# Substitutions in an antibody Fv against a Chryseobacterium DUF5655 domain-containing protein

Target sequence: METITQHQKQFQYAEAYISDMLMLKNIFLETQHLKKADHSFGLPFLLAKNDREVIAFASLIVNEKEKISFKIYDKNSMTEAEKRNFSSRAERYCRNNQTPNFQDPEQLKSSISSMISWLNTE

Starting Fv: VH: EVQLVQSGAEVKKPGSSVKVSCKASGGIFRDSYISWVRQAPGQGLEWMGGIFLIYRIANYAQKFQGRVTITADESTSTAYMELSSLRSEDTAVYYCARIQFPIMGEDLHSWGQGTLVTVSS VL: NFMLTQPHSVSESPGKTVTISCTRSSGKFDSLFVYWYQQRPGSAPTTVIYRAKYRRSGVPDRFSGSIDSSSNSASLTISGLKTEDEADYYCQSSTPNLKYAVFGGGTKLTVL

In silico complex, binder last:
């Protein structure tokens, strides 16, 4: 009887900065097959890195119920267990953050719009 | 936490150049936006330009385009502003300011102490 | 590309409230890149408000910032004025692409 052994990579997690956004835009455009960032890009707040390479990020969004949620964008290099772990870390960050982008959907909408305008400017 | 220490005061003749340094300690240098701001005697703050260190892209106010160059040296955590073809009206205190923009928290602002540049004949 | 206009001076008595305006001549404010600075005589500026309305750590609760889209202006409000609030105040706004930034002309606050 053969057992499938899952190899776990050791990821580093880092908070996102404005200086990361151009690189994250490129990941988003490639994985979503888009030419311009749209509002689903959201407001990135947490990165997952493998050997200093960003392989996934979590991004704040306003969902269809007008509530703050997040999406994870992955370069298809995480297992399902690794995705669940990253999602759990992102959820903790959201729960523990008291700044308005994490608490006020209208503030978050404004921040996302400013981000998209910036990222799509030549 | 982040401290910016600028080079000392300078006296310059018209037509010459000045290069002001801004050394950062603490924090992660390459994640910074460094801007240069001057203040003539009795006047307000005037933005000269800035550089996004990770992209190594500098932008300048139109008034200074062609006379100002902003650079950085990551190995020494030092930013530079060079202003050429100096005139007496360039007499001012020159400030560097460092900004990091974390998404999770507050923007991290630091200002240098200022560098007086006097341009006189 | 744009200008920020502030009143040259404002004054008010201790304990009262003052509002310093900052009107942008063209284009809308980008709230991510709107700041308020305090500068005391002989000192470098310090940041009091970032992202239009958030206080820096250590800034008293009596300082607040806002944006009014209809008048295309930003405001710094200081309540419960103290004599230590006497300073010059500058607003700053950047273009969305961070290519350019502009300072307002500054407002001298006198507390009498």
């Amino acid at each position: 009887m053969e057992t499938i052994t899952q190899h776990q990579k050791q990821f580093q997690y880092a908070e996102a900065y404005i200086s990361d956004m151009l690189m994250l835009k490129n990941i988003f455009l490639e994985t979503q097959h888009l030419k311009k960032a749209d509002h689903s890009f959201g407001l990135p707040f947490l990165l997952a890195k493998n050997d200093r390479e960003v392989i996934a990020f979590a991004s704040l969004i306003v969902n269809e119920k007008e509530k703050i949620s997040f999406k994870i964008y992955d370069k298809n290099s995480m297992t399902e267990a690794e995705k669940r772990n990253f999602s759990s870390r992102a959820e903790r960050y959201c729960r523990n953050n008291q700044t308005p982008n994490f608490q006020d959907p209208e503030q978050l909408k404004s921040s996302i719009s400013s981000m998209i305008s910036w990222l799509n400017t030549e | 936490e982040v401290q910016l220490v600028q080079s000392g005061a300078e006296v310059k003749k018209p037509g010459s150049s000045v290069k002001v340094s801004c050394k950062a300690s603490g924090g992660i240098f390459r994640d910074s936006y460094i801007s240069w701001v001057r203040q003539a005697p009795g006047q307000g703050l005037e933005w000269m330009g800035g550089i996004f260190l990770i992209y190594r892209i500098a932008n300048y106010a139109q008034k200074f385009q062609g006379r100002v160059t902003i650079t950085a040296d990551e190995s020494t955590s030092t930013a530079y502003m060079e202003l050429s073809s100096l005139r007496s009206e360039d007499t001012a205190v020159y400030y560097c300011a460092r900004i990091q923009f974390p998404i999770m928290g507050e923007d991290l602002h630091s200002w240098g102490q200022g560098t007086l540049v006097t341009v006189s004949s | 590309n744009f200008m920020l206009t502030q009143p040259h001076s404002v004054s008010e008595s201790p304990g009262k409230t003052v509002t310093i305006s900052c009107t942008r001549s063209s284009g809308k404010f980008d709230s991510l890149f709107v700041y308020w600075y305090q500068q005391r005589p002989g000192s470098a500026p310090t940041t009091v408000i970032y992202r239009a309305k958030y206080r820096r750590s250590g800034v008293p609760d009596r300082f607040s910032g806002s944006i009014d889209s209809s008048s295309n202006s930003a405001s710094l409000t200081i309540s419960g004025l103290k004599t230590e609030d006497e300073a010059d105040y500058y607003c700053q706004s950047s273009t969305p692409n961070l290519k350019y930034a502009v300072f307002g002309g500054g407002t001298k606050l006198t507390v009498l």

The site on the DUF5655 protein comprises strand residues E15 and L43 to F45, loop residues such as Y17, N97 and D104, and helical residues including I18, S19, Y93, P100 to F102, Q107 and W118. All structures and binding outcomes here are computed predictions, not measurements.

Binder residues carry H: or L: for the heavy or light chain, and target residues have no prefix. Numbering is sequential along each chain. The starting design, which the prediction cannot place reliably on the target, is the first running best.

## Heavy-chain loops near E15 and Y17

Trial 1 is H:P102→R. Once it is in the sequence, predicted affinity is far higher. The Fv takes a defined pose, with this CDR-H3 arginine forming a salt bridge to E15. Proline offers no charge, and removing it may also free the loop's backbone. The variant becomes the running best.

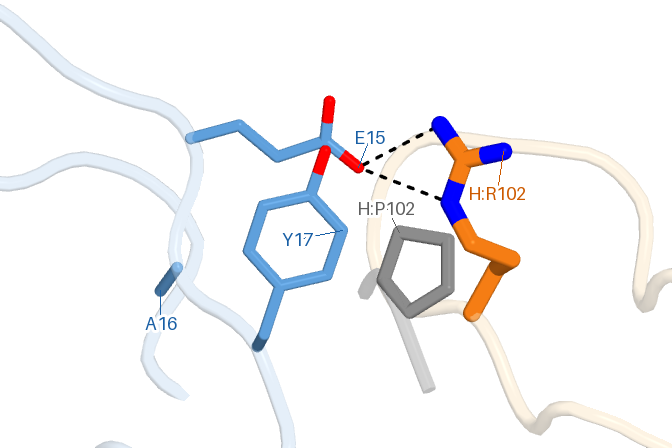
H:P102→R beside E15, A16 and Y17, with the old side chain gray, the new one orange and target residues blue. Only one of the repeated predictions is pictured each time, with dashes for its possible hydrogen bonds; only those that persist from model to model count as bonds in the text.

Trial 2, H:I28→L + L:Y50→I, greatly reduces predicted binding relative to the running best. Beforehand, H:I28 in CDR-H1 rests against Y17 and framework residue L:Y50 grazes P100; afterwards, no reliable pose emerges. Either change of shape could be responsible, and neither is kept.

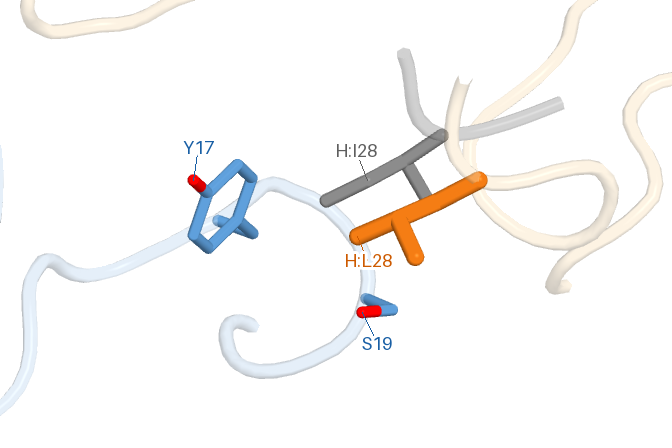
H:I28→L with Y17 and S19.

## CDR-L2 at P100 and Q107

With L:R51→K, trial 3 gives a weaker predicted binder than the running best. Arginine lies against P100 and Q107 and hydrogen-bonds to N101 and Q107, whereas lysine retains only the P100 contact. H:I103 also loses contact with Y17. Lysine preserves the charge but probably cannot reproduce the guanidinium group's spread of hydrogen bonds, so arginine stays.

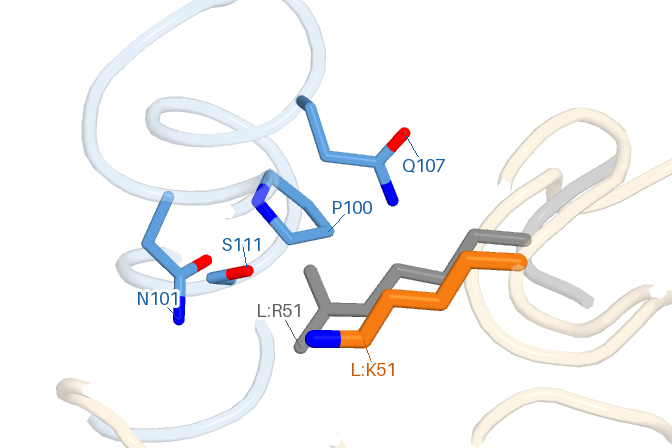
L:R51→K with P100, N101, Q107 and S111.

Once trial 4 introduces L:Y54→K, expected affinity is far lower. The tyrosine sits against P100 and Q107 and hydrogen-bonds to D104, while the lysine variant has no dependable placement. Lysine could in principle pair with D104, but that apparently cannot replace the ring and its hydroxyl. Tyrosine is retained.

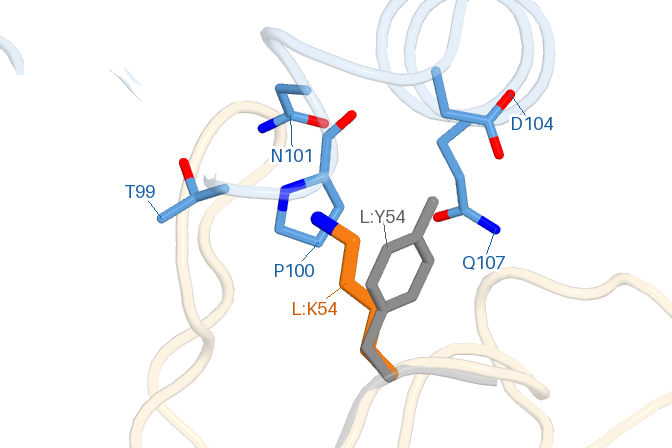
L:Y54→K laid onto the earlier design's pose, with T99, P100, N101, D104 and Q107.

## CDR-H3, CDR-H2 and accompanying light-chain positions

Trial 5, H:I103→V + H:M104→T, improves modelled binding over the running best. The smaller H:V103 gives up Y17 and P44 but keeps its packing with L43 and F45 and a backbone hydrogen bond to N101. H:T104 preserves methionine's contacts with E15, F45, Y93, N97 and F102, adding hydrogen bonds to E15 and Y93 and a backbone hydrogen bond to T99. A hydroxyl plausibly suits the polar groups of this largely aromatic patch, although neither substitution is tested alone. Both are carried forward.

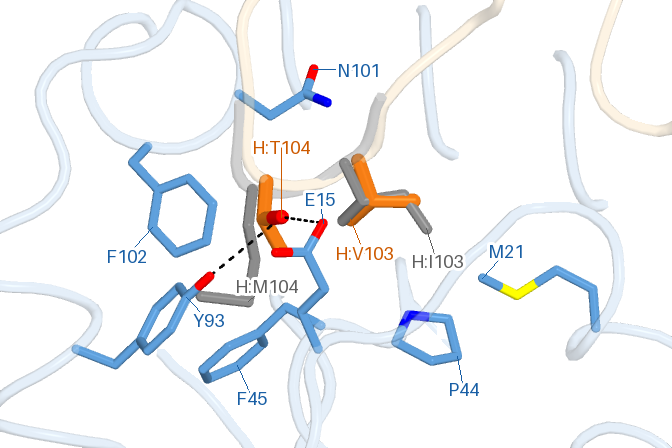
H:I103→V + H:M104→T with E15, M21, P44, F45, Y93, N101 and F102.

The trial 6 binder, with H:Y55→R + L:D30→F, is predicted to be comparable to the running best. In CDR-H2, arginine keeps tyrosine's contact with W118, reaches T121, and hydrogen-bonds to the backbone of T121 instead of W118. In CDR-L1, phenylalanine settles against S110, which aspartate only brushes. These exchanges bring no net gain and are not adopted.

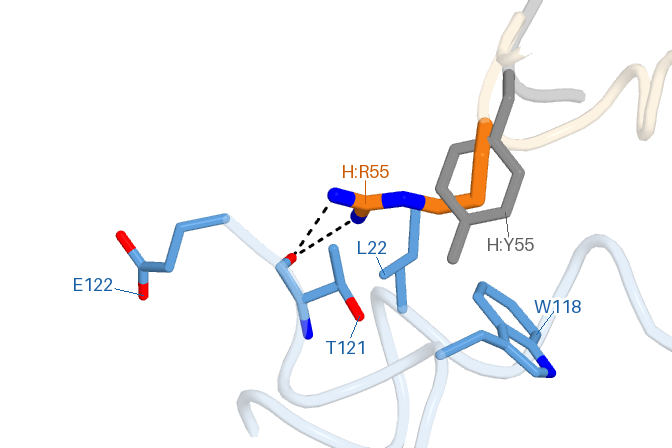
H:Y55→R with L22, W118, T121 and E122.

With H:T104→M + L:S94→F in the sequence in trial 7, computed affinity is much lower. Methionine still meets F45, Y93 and F102 but lacks threonine's hydrogen bonds. The pose shifts: H:Q100 and H:F101 engage Y17 and I18 in place of H:I28 and H:D31. The lost hydrogen bonds are a likely cause, but the CDR-L3 substitution may act indirectly, even though neither residue there holds a lasting target contact. Both are discarded.

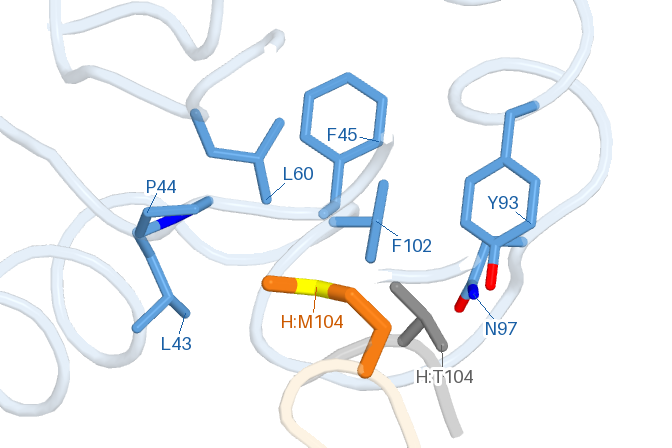
H:T104→M with L43, P44, F45, L60, Y93, N97 and F102.

Trial 8, H:I54→Y + L:Y50→V, sharply reduces predicted binding. In the running best, H:I54 fits among I18, S19 and W118, and L:Y50 skims P100; the variant cannot be positioned with confidence. Tyrosine may be too bulky for the CDR-H2 site. However, this trial and trial 2 both remove L:Y50, which may matter more than its light contact suggests. The pair is dropped.

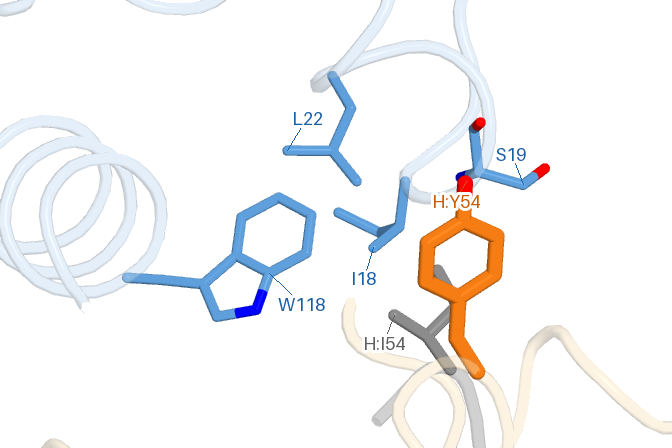
H:I54→Y laid onto the earlier design's pose, with I18, S19, L22 and W118.

## Loops facing Y17, I18 and the D104 to W118 stretch

With L:P96→D, trial 9 yields a predicted binder on a par with the running best. The CDR-L3 proline only brushes S114, and aspartate makes no persistent contact, so little appears to be lost or gained. Proline stays.

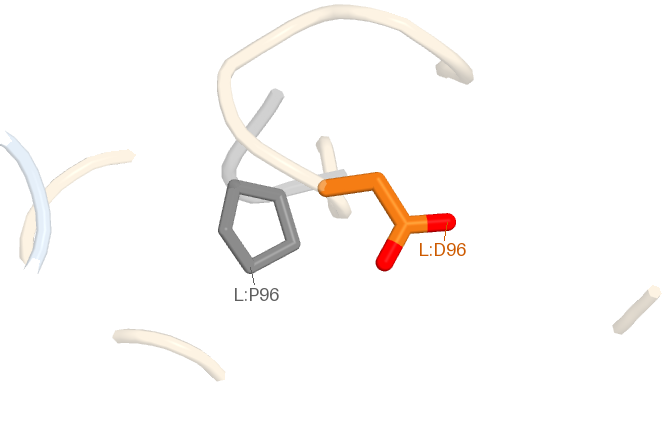
L:P96→D, with no target residue close enough to be drawn.

Once trial 10 installs H:I28→T + L:Y54→F, modelled affinity is far lower. Threonine loses isoleucine's packing against Y17. Phenylalanine still covers P100 and Q107 but has no hydroxyl for D104. Elsewhere, H:D31 releases I18 and H:T104 loses its hydrogen bond to Y93. Reduced hydrophobic contact and the missing hydroxyl are both plausible causes, and neither substitution is kept.

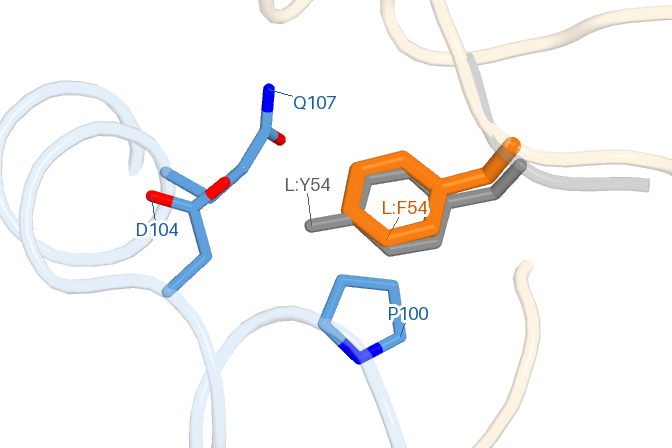
L:Y54→F with P100, D104 and Q107.

Trial 11, L:D30→F alone, greatly reduces expected binding. Aspartate lies at the edge of S110, whereas phenylalanine meets W118 and T121 in a shifted pose. H:F101 engages I18 and H:V103 gains A16, but H:I28 and H:D31 lose Y17 and I18. The ring may draw the Fv away from its CDR-H1 contacts. Because trial 6 tolerates the same substitution, H:Y55→R seems to compensate there. Aspartate is retained.

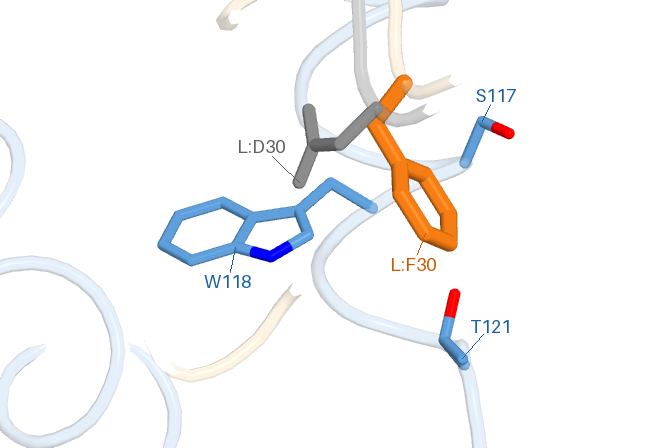
L:D30→F with S117, W118 and T121, the old binder laid onto the new pose.

The trial 12 binder, with H:F101→M, is predicted to be far weaker than the running best. This CDR-H3 phenylalanine hardly reaches I18, yet methionine leaves the pose uncertain. Target contacts do not explain the loss; the ring may support the loop's shape. Phenylalanine stays.

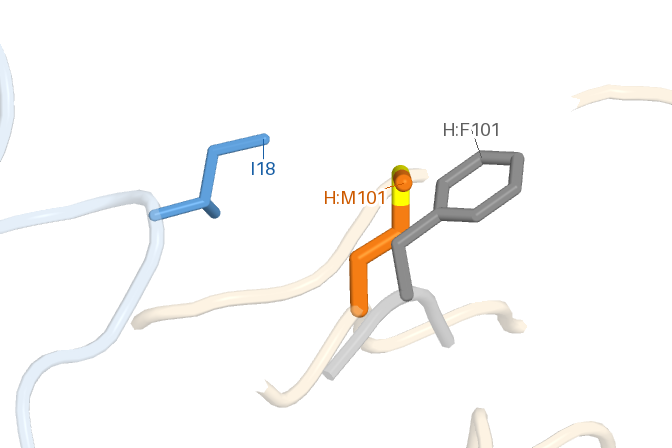
H:F101→M with I18.

With H:Y55→V + H:F101→I in place in trial 13, predicted affinity is much lower. No reliable pose remains. Valine lacks the ring and hydroxyl with which H:Y55 can lie against W118 and bond to its backbone. The result also fits a need for a ring at H:F101, but the effects cannot be separated. Neither substitution is adopted.

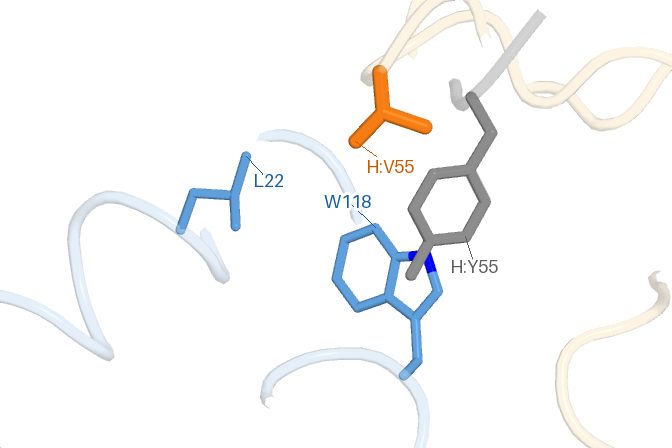
H:Y55→V with L22 and W118.

Trial 14, L:F33→H, does essentially nothing to computed binding. Both rings make only glancing contact with S114 from CDR-L1. L:R51 loses a hydrogen bond to S111, which suggests that this particular bond is dispensable. The running best is unchanged.

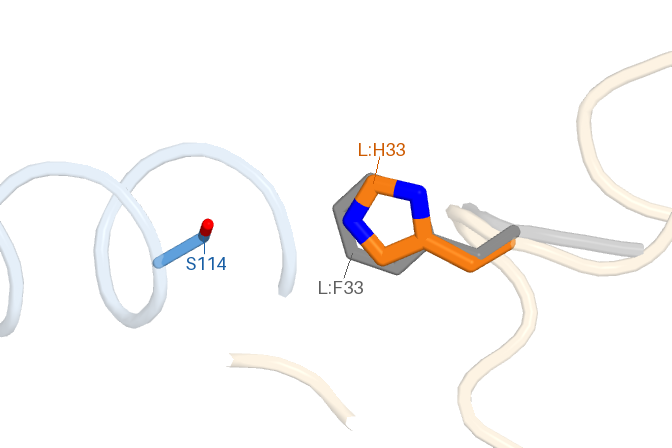
L:F33→H with S114.

With L:S31→Y + L:P96→A, trial 15 gives a far weaker predicted binder. Serine hydrogen-bonds to Q107, whereas tyrosine merely grazes Q107 and S114, and L:R51 also loses a hydrogen bond to Q107. Alanine trades proline's faint contact with S114 for one with W118. Since trial 9 tolerates replacing L:P96, crowding by tyrosine is the likelier cause, though it is not isolated. Both are discarded.

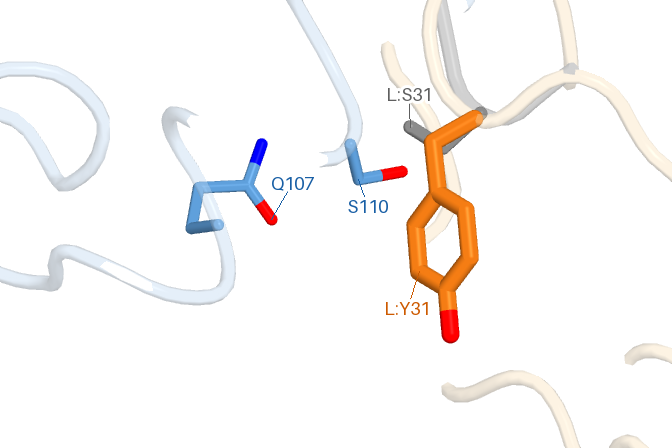
L:S31→Y with Q107 and S110, the old binder laid onto the new pose.

## The whole interface

The overall best design comes from trial 5. It carries H:P102→R + H:I103→V + H:M104→T, has a confidently modelled interface, and is predicted to bind far better than the start.

Final Fv: VH: EVQLVQSGAEVKKPGSSVKVSCKASGGIFRDSYISWVRQAPGQGLEWMGGIFLIYRIANYAQKFQGRVTITADESTSTAYMELSSLRSEDTAVYYCARIQFRVTGEDLHSWGQGTLVTVSS VL: NFMLTQPHSVSESPGKTVTISCTRSSGKFDSLFVYWYQQRPGSAPTTVIYRAKYRRSGVPDRFSGSIDSSSNSASLTISGLKTEDEADYYCQSSTPNLKYAVFGGGTKLTVL

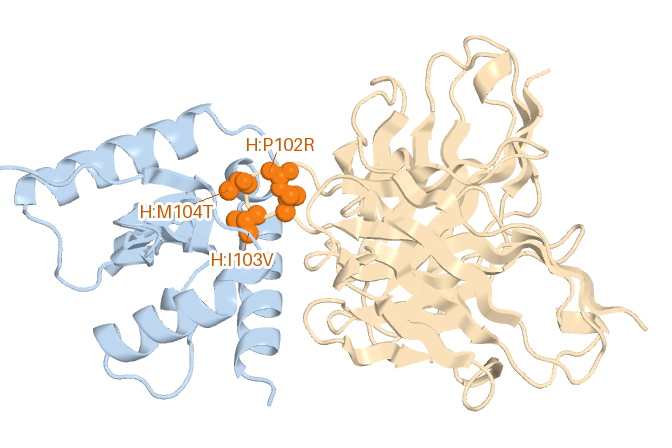
The final complex, with the target pale blue, the binder pale orange and side chains that differ from the start as orange spheres.

In CDR-H3, the predictions favor a positive charge at H:102 for E15, a compact hydrophobic side chain at H:103 for L43 and F45, and a small hydroxyl-bearing one at H:104 for E15 and Y93. Around these, H:I28 covers Y17, H:R30 and H:D31 engage the I18 and S19 segment, and H:I54 and H:Y55 rest against W118. On the light chain, they favor arginine at L:51, tyrosine at L:54 and probably a small polar residue at L:31, all gathered around Q107, while L:K53 pairs with D104.

The predictions disfavor lysine at L:51 or L:54, phenylalanine alone at L:30, and loss of the ring at H:101. Changes at H:I28 and L:Y50 also warrant caution, although they occur only in pairs. Sparse contact with this target does not by itself make a position safe to change.